# Designing a nanobody against a HigA antidote protein

The target is a bacterial addiction module antidote protein of the HigA family.

Target sequence: MMKRKPTHPGEFVREDILEEFSLSRKQLAELLGVSEKTVSELADQRRGLSPDMALRIGRFTKTNPKTWMNLQITWDLWEASTKKSASIRKVRPFVEPDLVGQS

Starting nanobody, numbered sequentially rather than by an antibody scheme: QVQLQESGGGLVQAGGSLRLSCAASGIDLDRANLAWYRQTPGKQRERIAIIHRNWVELYVDSVKGRFTISRDDAKNTMYLQMNSLIPEDTAVYYCNLRDKEDDDKTRFWGRGTQVTVSS

Folding the sequences together gives this model.
């Protein structure tokens, strides 16, 4: 089964915050209490969405910060699975020893 | 050209359920973000749920876990399943479509449907 490439959290920042509220990156940065560089790099997908930003965005948008963190987790898992799949597949499930033969 | 028609509103008891529908014509849904907004008297319209063209759903906390947005591209229709309704959910509900051609005047709105939740 092929796994669909997820959307980077930065696209949701552009669409669901900047566009939704008609804000510039500078305006959003001021309202969130972060640097314009932080907002711009996130919106341009050069930076991941941190827990600190998820909390700030959650308060700003009245959304659960966990929703924003889940967008980042989905991205990070997809990225890791595509870059390191061979070494990850070498990890075998643990098989518990047969306990019936022991006291 | 693009038209949105809402249905499914009405009066319901607290704890009850409703399903809203929004039928679209004149545009293919799979390139659009679809949202539900609601408005109470004296307040600004607020977005409560969105389903992106990539199927990611976002909800405001006040409805998360109780409301489910969905889309059926074959029927060109969006839905809002509303469960565990409370009187605070009383509002006019509007469907919204945003075509993602980077033109900020391409927002389309339905006429709204009244939802009234009695205690």
């Amino acid at each position: 089964m092929m796994k669909r490439k997820p959307t980077h959290p930065g696209e949701f920042v552009r669409e669901d915050i900047l566009e939704e509220f008609s804000l510039s990156r500078k305006q959003l940065a001021e309202l969130l209490g972060v640097s314009e560089k932080t907002v711009s790099e996130l919106a341009d997908q050069r930076r991941g969405l941190s827990p600190d930003m998820a909390l700030r965005i959650g308060r700003f948008t009245k959304t659960n910060p966990k929703t924003w963190m889940n967008l980042q987790i989905t991205w990070d898992l997809w990225e890791a699975s595509t870059k390191k799949s061979a070494s990850i597949r070498k990890v075998r499930p643990f098989v518990e020893p047969d306990l019936v033969g022991q006291s | 050209q693009v038209q949105l028609q809402e249905s499914g509103g009405g009066l319901v008891q607290a704890g009850g359920s409703l399903r809203l529908s929004c039928a679209a014509s004149g545009i293919d849904l799979d390139r659009a973000n679809l949202a539900w907004y609601r408005q109470t008297p004296g307040k600004q319209r607020e977005r409560i749920a969105i389903i992106h063209r990539n199927w990611v759903e976002l909800y405001v906390d006040s409805v998360k876990g109780r409301f489910t947005i969905s889309r059926d591209d074959a029927k060109n229709t969006m839905y809002l399943q509303m469960n565990s309704l409370i009187p605070e959910d009383t509002a006019v509900y509007y469907c919204n479509l945003r075509d993602k051609e980077d033109d900020d005047k391409t927002r389309f709105w339905g006429r709204g449907t009244q939802v009234t939740v009695s205690s």

Every structure and every effect on binding described here is a computational prediction, not a measurement.

## 1. R98K/K100Y

Q: In the binder's CDR3, Arg98 and Lys100 form salt bridges with target Glu19, and Lys100 also rests against target Glu15. Does R98K/K100Y favour binding or disfavour it?

A: It is predicted to favour it, and this candidate becomes the baseline. Lys98 keeps the bridge to Glu19, while Tyr100 lies against Glu15 and hydrogen-bonds to Glu19. The ring may offer a broader packing surface, though either change could account for the gain.

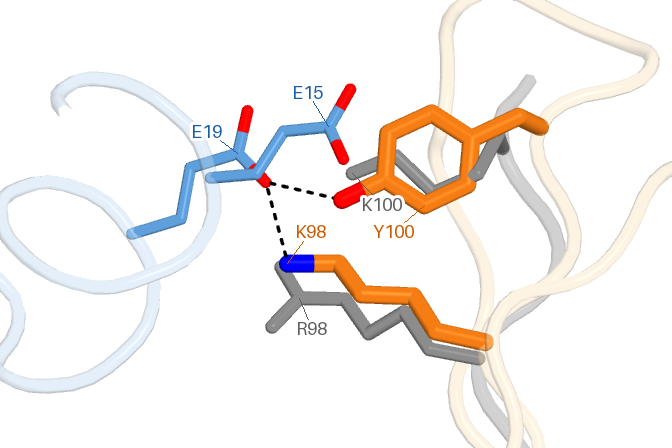
R98K/K100Y near target Glu15 and Glu19, with old side chains gray, new ones orange and target residues blue. Only one of the repeated predictions is pictured each time, with dashes for its possible hydrogen bonds; the text goes by what most predictions agree on, which may be fewer bonds.

## 2. V56S/L58G

Q: In CDR2, binder Val56 sits against target Phe12, and binder Leu58 against target Asp16. Could V56S/L58G give the binder a tighter hold?

A: No, a far looser hold is predicted, and the baseline stays. No reliable bound arrangement emerges. Serine is small and polar and glycine has no side chain, so lost nonpolar packing is a likely cause.

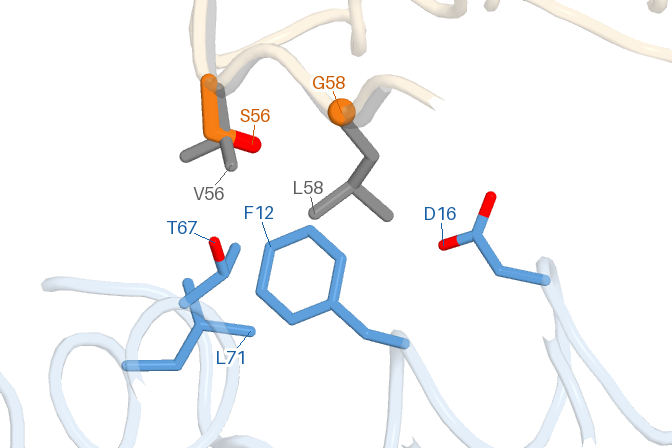
V56S/L58G laid onto the baseline pose, with target Phe12, Asp16, Thr67 and Leu71.

## 3. I50Y/K98H

Q: Binder Ile50 in CDR2 only grazes target Asp16, while Lys98 in CDR3 pairs with target Glu19. What's the verdict on I50Y/K98H?

A: Unfavourable, with much weaker predicted binding, so neither change is kept. The binder cannot be placed with confidence. Tyrosine may be too bulky at position 50, and histidine, mostly uncharged at neutral pH, is a poor substitute in a salt bridge.

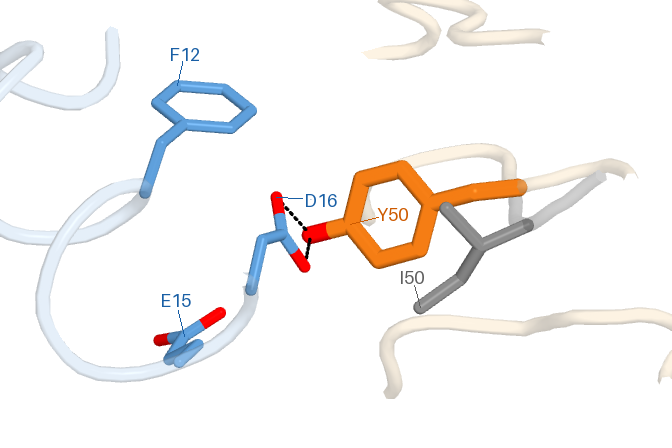
I50Y beside target Phe12, Glu15 and Asp16.

## 4. R53K/N54D

Q: In CDR2, binder Arg53 bridges to target Glu11 and Glu15, and binder Asn54 hydrogen-bonds to target Thr7. Can you tell whether R53K/N54D damages the interface?

A: Yes, predicted binding suffers badly, and the baseline stands. Lys53 gives up the glutamates and, like Asp54, hydrogen-bonds to Thr7. Binder Asn33 and His52 lose Glu15, although some contacts form elsewhere. A new negative charge near this acidic patch may unsettle the loop.

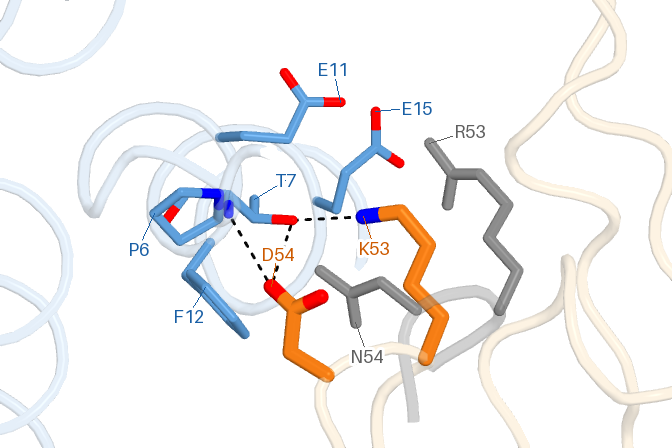
R53K/N54D with target Thr7, Glu11, Phe12 and Glu15.

## 5. L58A/Y59I

Q: In the binder's CDR2, Leu58 leans on target Asp16 and Tyr59 just brushes target Thr63. Is L58A/Y59I expected to increase affinity?

A: No; a large decrease is expected, and the candidate is dropped. Its binding position is uncertain. Trimming Leu58 may remove useful packing, as in candidate 2, but losing the Tyr59 ring could also matter.

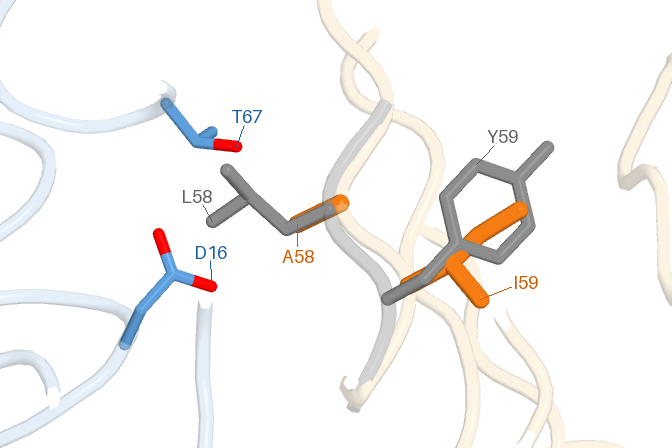
L58A/Y59I superimposed on the baseline pose, near target Asp16 and Thr67.

## 6. Y100R/R107Y

Q: In CDR3, binder Tyr100 contacts target Glu15 and Glu19, and binder Arg107 forms a salt bridge with target Glu20. What's the binding verdict on Y100R/R107Y?

A: Indifferent: no real change is predicted, so the baseline remains. Arg100 bridges to Glu15 and Glu19, while Tyr107 rests against Glu19 and hydrogen-bonds to it. Charge pairing gained at one position may offset that lost at the other.

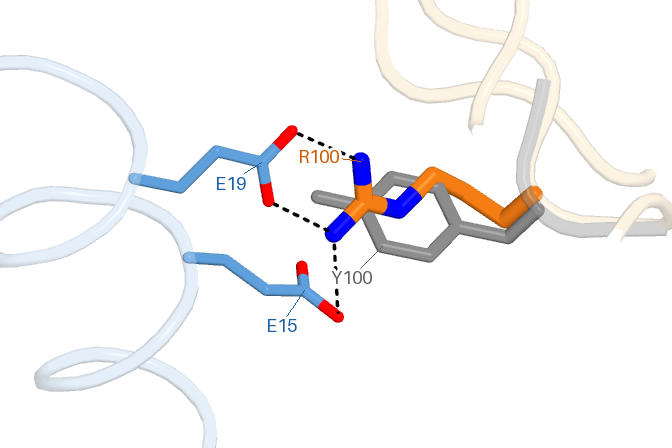
Y100R alongside target Glu15 and Glu19.

## 7. N33P/Y59S

Q: Binder Asn33 in CDR1 hydrogen-bonds to target Glu15, and Tyr59 in CDR2 lightly touches target Thr63. Does N33P/Y59S favour binding or disfavour it?

A: It strongly disfavours it in the prediction and is set aside. There is no dependable model of the complex. Proline cannot donate the hydrogen bond and restricts the backbone, while serine removes any support from the Tyr59 ring; either could be responsible.

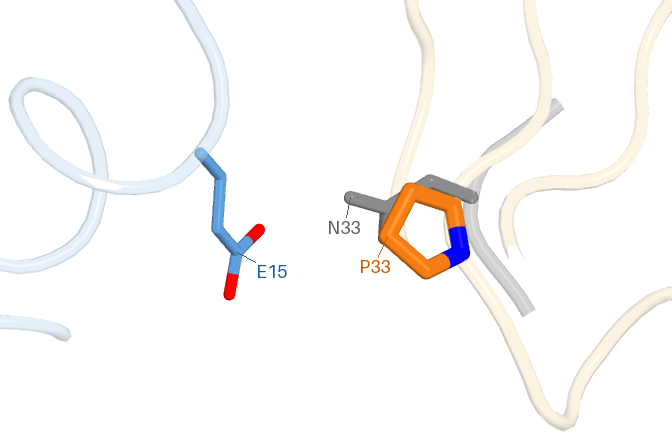
N33P placed on the baseline pose, next to target Glu15.

## 8. R53K/R107H

Q: Binder Arg53 in CDR2 pairs with target Glu11 and Glu15, and Arg107 in CDR3 with target Glu20. Could R53K/R107H tighten the hold on the target?

A: No, the modelled hold is much looser, and the baseline is kept. Lys53 preserves the salt bridges, but His107 makes no lasting contact, and binder Lys64 loses its hydrogen bond to target Thr67. Candidate 6 tolerates losing Arg107 while gaining another arginine, so uncompensated loss of charge may matter here, as may the lysine at 53.

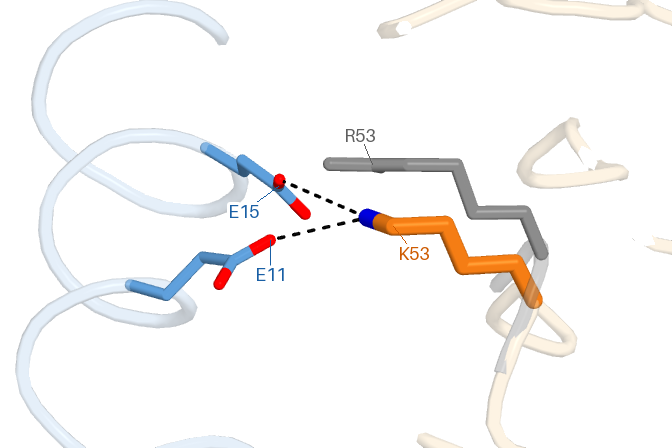
R53K with target Glu11 and Glu15.

## 9. R53Y/Y59N

Q: Within CDR2, binder Arg53 bridges to target Glu11 and Glu15, whereas binder Tyr59 hardly reaches target Thr63. What's the verdict on R53Y/Y59N?

A: Unfavourable, with far weaker computed binding, so the changes are discarded. The binder finds no convincing placement. Tyrosine cannot balance the glutamates' charge, a plausible cause, though the effect of Y59N cannot be separated out.

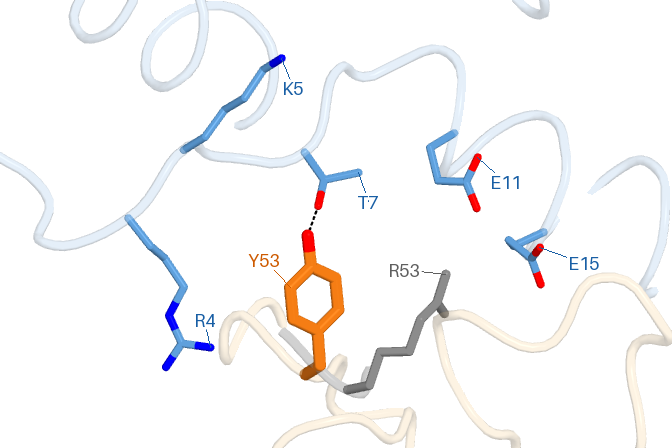
R53Y among target Arg4, Lys5, Thr7, Glu11 and Glu15.

## 10. I50Y/Y59H

Q: The binder's CDR2 residues Ile50 and Tyr59 make only glancing contact, with target Asp16 and Thr63 respectively. Would you say I50Y/Y59H damages the interface?

A: Yes, binding is predicted to suffer greatly, leaving the baseline in place. As in candidate 3, which shares I50Y, no trustworthy pose appears. Crowding at position 50 would explain both results, but neither tests that change alone.

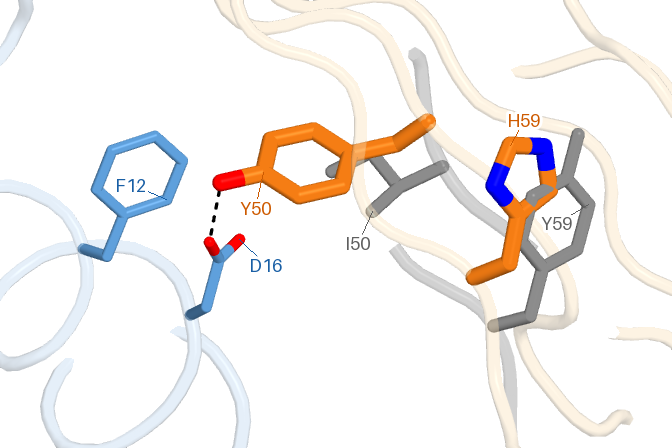
I50Y/Y59H near target Phe12 and Asp16.

## 11. R53K/D104V

Q: Binder Arg53 in CDR2 engages target Glu11 and Glu15, while binder Asp104 in CDR3 has no stable target partner. Is R53K/D104V expected to raise affinity?

A: No; a steep fall is expected, and the baseline holds. Lys53 keeps the bridges and Val104 remains unengaged, but the binder shifts, separating its His52 from target Glu15 and its Lys64 from target Thr67. With candidates 4 and 8, this suggests that arginine's shape matters as well as its charge, although R53K never comes alone.

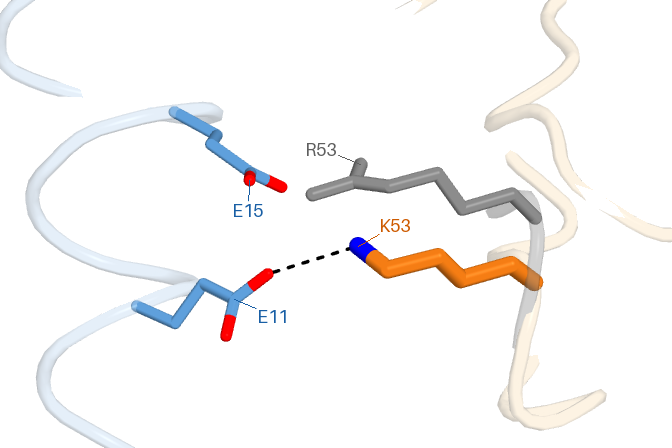
R53K beside target Glu11 and Glu15.

## 12. V56T/Y59F

Q: In CDR2, binder Val56 packs against target Phe12, and binder Tyr59 skims target Thr63. What's the binding verdict on V56T/Y59F?

A: Indifferent: predicted binding is about the same, and the baseline is retained. Thr56 and Phe59 reproduce the old contacts. Threonine has valine's branched shape and phenylalanine keeps the ring, so shape probably counts for more here than a hydroxyl group does.

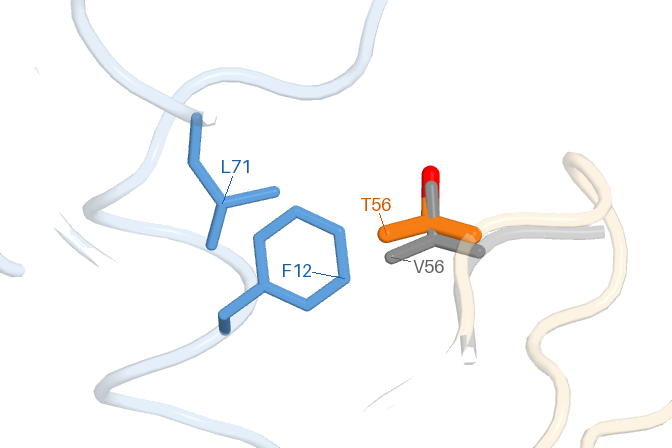
V56T with target Phe12 and Leu71.

## 13. N54S/K105I

Q: Binder Asn54 in CDR2 hydrogen-bonds to target Thr7, and in the baseline Lys105 in CDR3 bridges to target Glu19. Does N54S/K105I favour binding or disfavour it?

A: The prediction is that it favours it, making this the new baseline. Ser54 only brushes target Thr7 and Phe12, and Ile105 lies against Glu19. Binder His52, Val56 and Lys64 gain packing with target Asp16, Leu71 and Asn64 respectively, while binder Arg107 lets go of target Glu20. A closer overall fit may outweigh the lost polar contacts, though neither change can be credited alone.

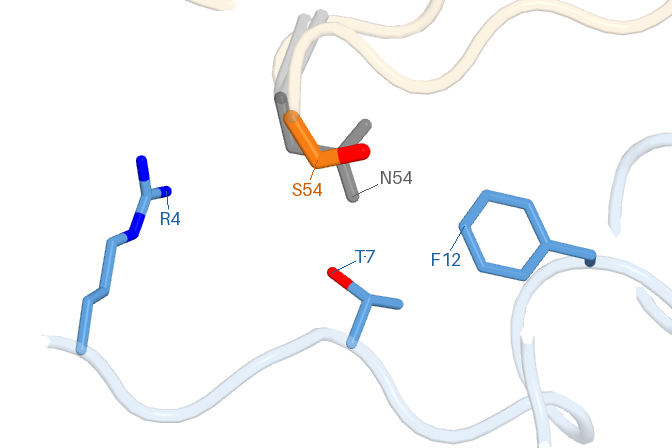
N54S near target Arg4, Thr7 and Phe12.

## 14. N33D/Y100K

Q: Binder Asn33 in CDR1 hydrogen-bonds to target Glu15, and Tyr100 in CDR3 touches target Glu15 and Glu19. Could N33D/Y100K give a tighter hold?

A: No, a far looser one is predicted, and the candidate is not kept. Asp33 puts negative charge beside Glu15. Lys100 bridges to Glu15 but approaches the target's positive Arg14, and binder His52 loses its hydrogen bonds to target Glu15 and Asp16. Repulsion at either site may disrupt this network.

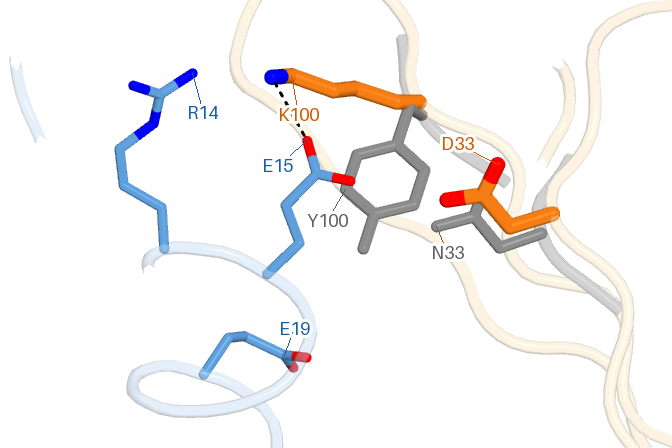
N33D/Y100K with target Arg14, Glu15 and Glu19.

## 15. I50A/V56L

Q: In CDR2, binder Ile50 grazes target Asp16, and binder Val56 now nestles against target Phe12 and Leu71. What's the verdict on I50A/V56L?

A: Unfavourable, with much weaker modelled binding; the baseline stays. No clear binding mode emerges. Alanine may leave a cavity at position 50, or leucine may be too long for a space that accepts valine and threonine.

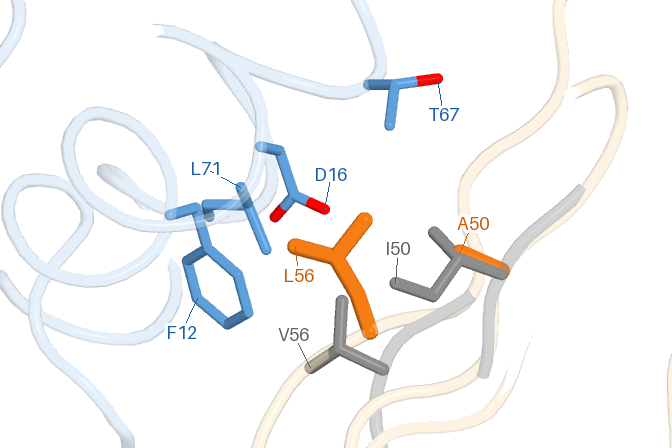
I50A/V56L overlaid on the baseline pose, with target Phe12, Asp16, Thr67 and Leu71.

## 16. K98R/Y100K

Q: In CDR3, binder Lys98 now bridges to target Glu19 and Glu20, and binder Tyr100 contacts target Glu15 and Glu19. Can you tell whether K98R/Y100K, which restores the starting residues, damages the interface?

A: Yes, computed binding suffers heavily, so the reversal is dropped. Arg98 bridges to target Asp16 and Lys100 to Glu15, both leaving Glu19, and binder His52 loses Glu15. The new salt bridges seem to displace a better arrangement, in agreement with candidate 1.

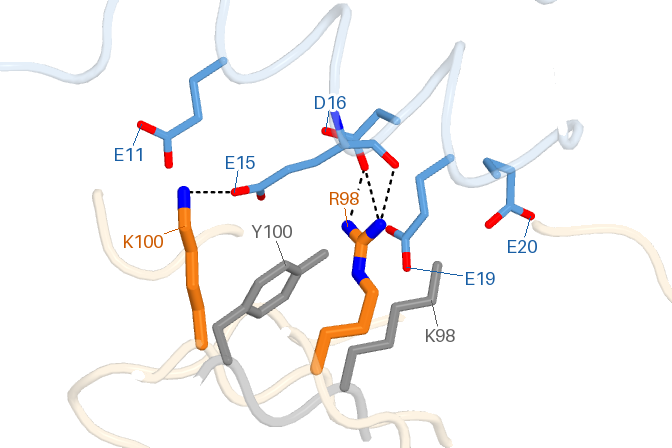
K98R/Y100K among target Glu11, Glu15, Asp16, Glu19 and Glu20.

## 17. L58Y/R107K

Q: Binder Leu58 in CDR2 rests on target Asp16, and Arg107 in CDR3 now pairs with target Glu19. Is L58Y/R107K expected to increase affinity?

A: No; a large decrease is expected, and the baseline is unchanged. The complex is too uncertain for contacts to explain why. Tyrosine may crowd position 58, though lysine's shorter reach at 107 could contribute.

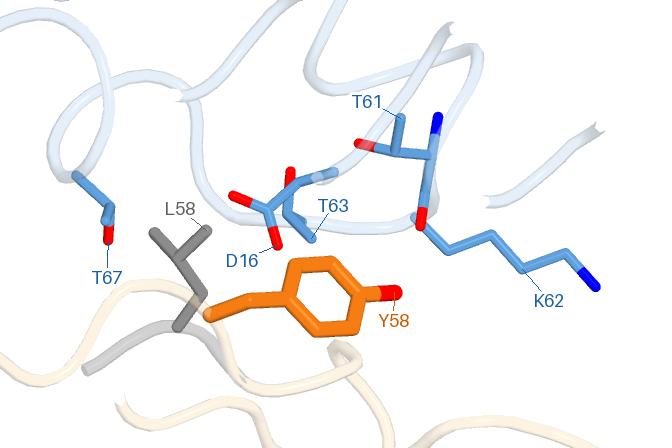
L58Y laid onto the baseline pose, with target Asp16, Thr61, Lys62, Thr63 and Thr67.

## What this target wants from a binder

The best design is candidate 13, which carries N54S/R98K/K100Y/K105I. Its interface is modelled with confidence, and it is predicted to bind better than the start.

Final sequence: QVQLQESGGGLVQAGGSLRLSCAASGIDLDRANLAWYRQTPGKQRERIAIIHRSWVELYVDSVKGRFTISRDDAKNTMYLQMNSLIPEDTAVYYCNLKDYEDDDITRFWGRGTQVTVSS

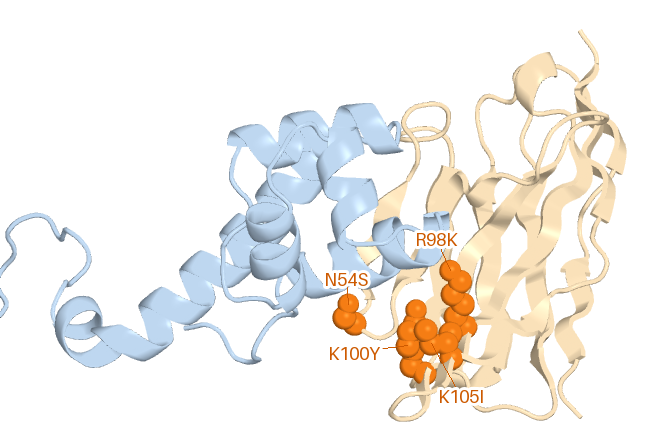
The final complex, with the target pale blue, the binder pale orange and side chains that differ from the start as orange spheres.

The predictions favour well-placed positive charges and hydrogen-bond donors facing the target's acidic helical surface of Glu11, Glu15, Asp16, Glu19 and Glu20. Binder Arg47, Arg53, Lys98 and Arg107 supply the charges, and Asn33, Tyr37, His52 and Tyr100 the hydrogen bonds. The binder's framework residues Asp61 and Lys64 meet the target between Lys62 and Thr67, but like Tyr37, Arg47 and His52, they are never varied.

For packing, the predictions favour a binder with isoleucine at 50, a small branched side chain at 56, leucine at 58 and a tyrosine or phenylalanine ring at 59. They also prefer Lys98 together with Tyr100, and Ser54 together with Ile105.

They argue against acidic residues at binder positions 33 and 54, proline at 33, replacing Arg53 even with lysine, and changing the size of residues 50, 56 or 58. Since every candidate makes two changes, these preferences are firmer for the pairs than for any single position.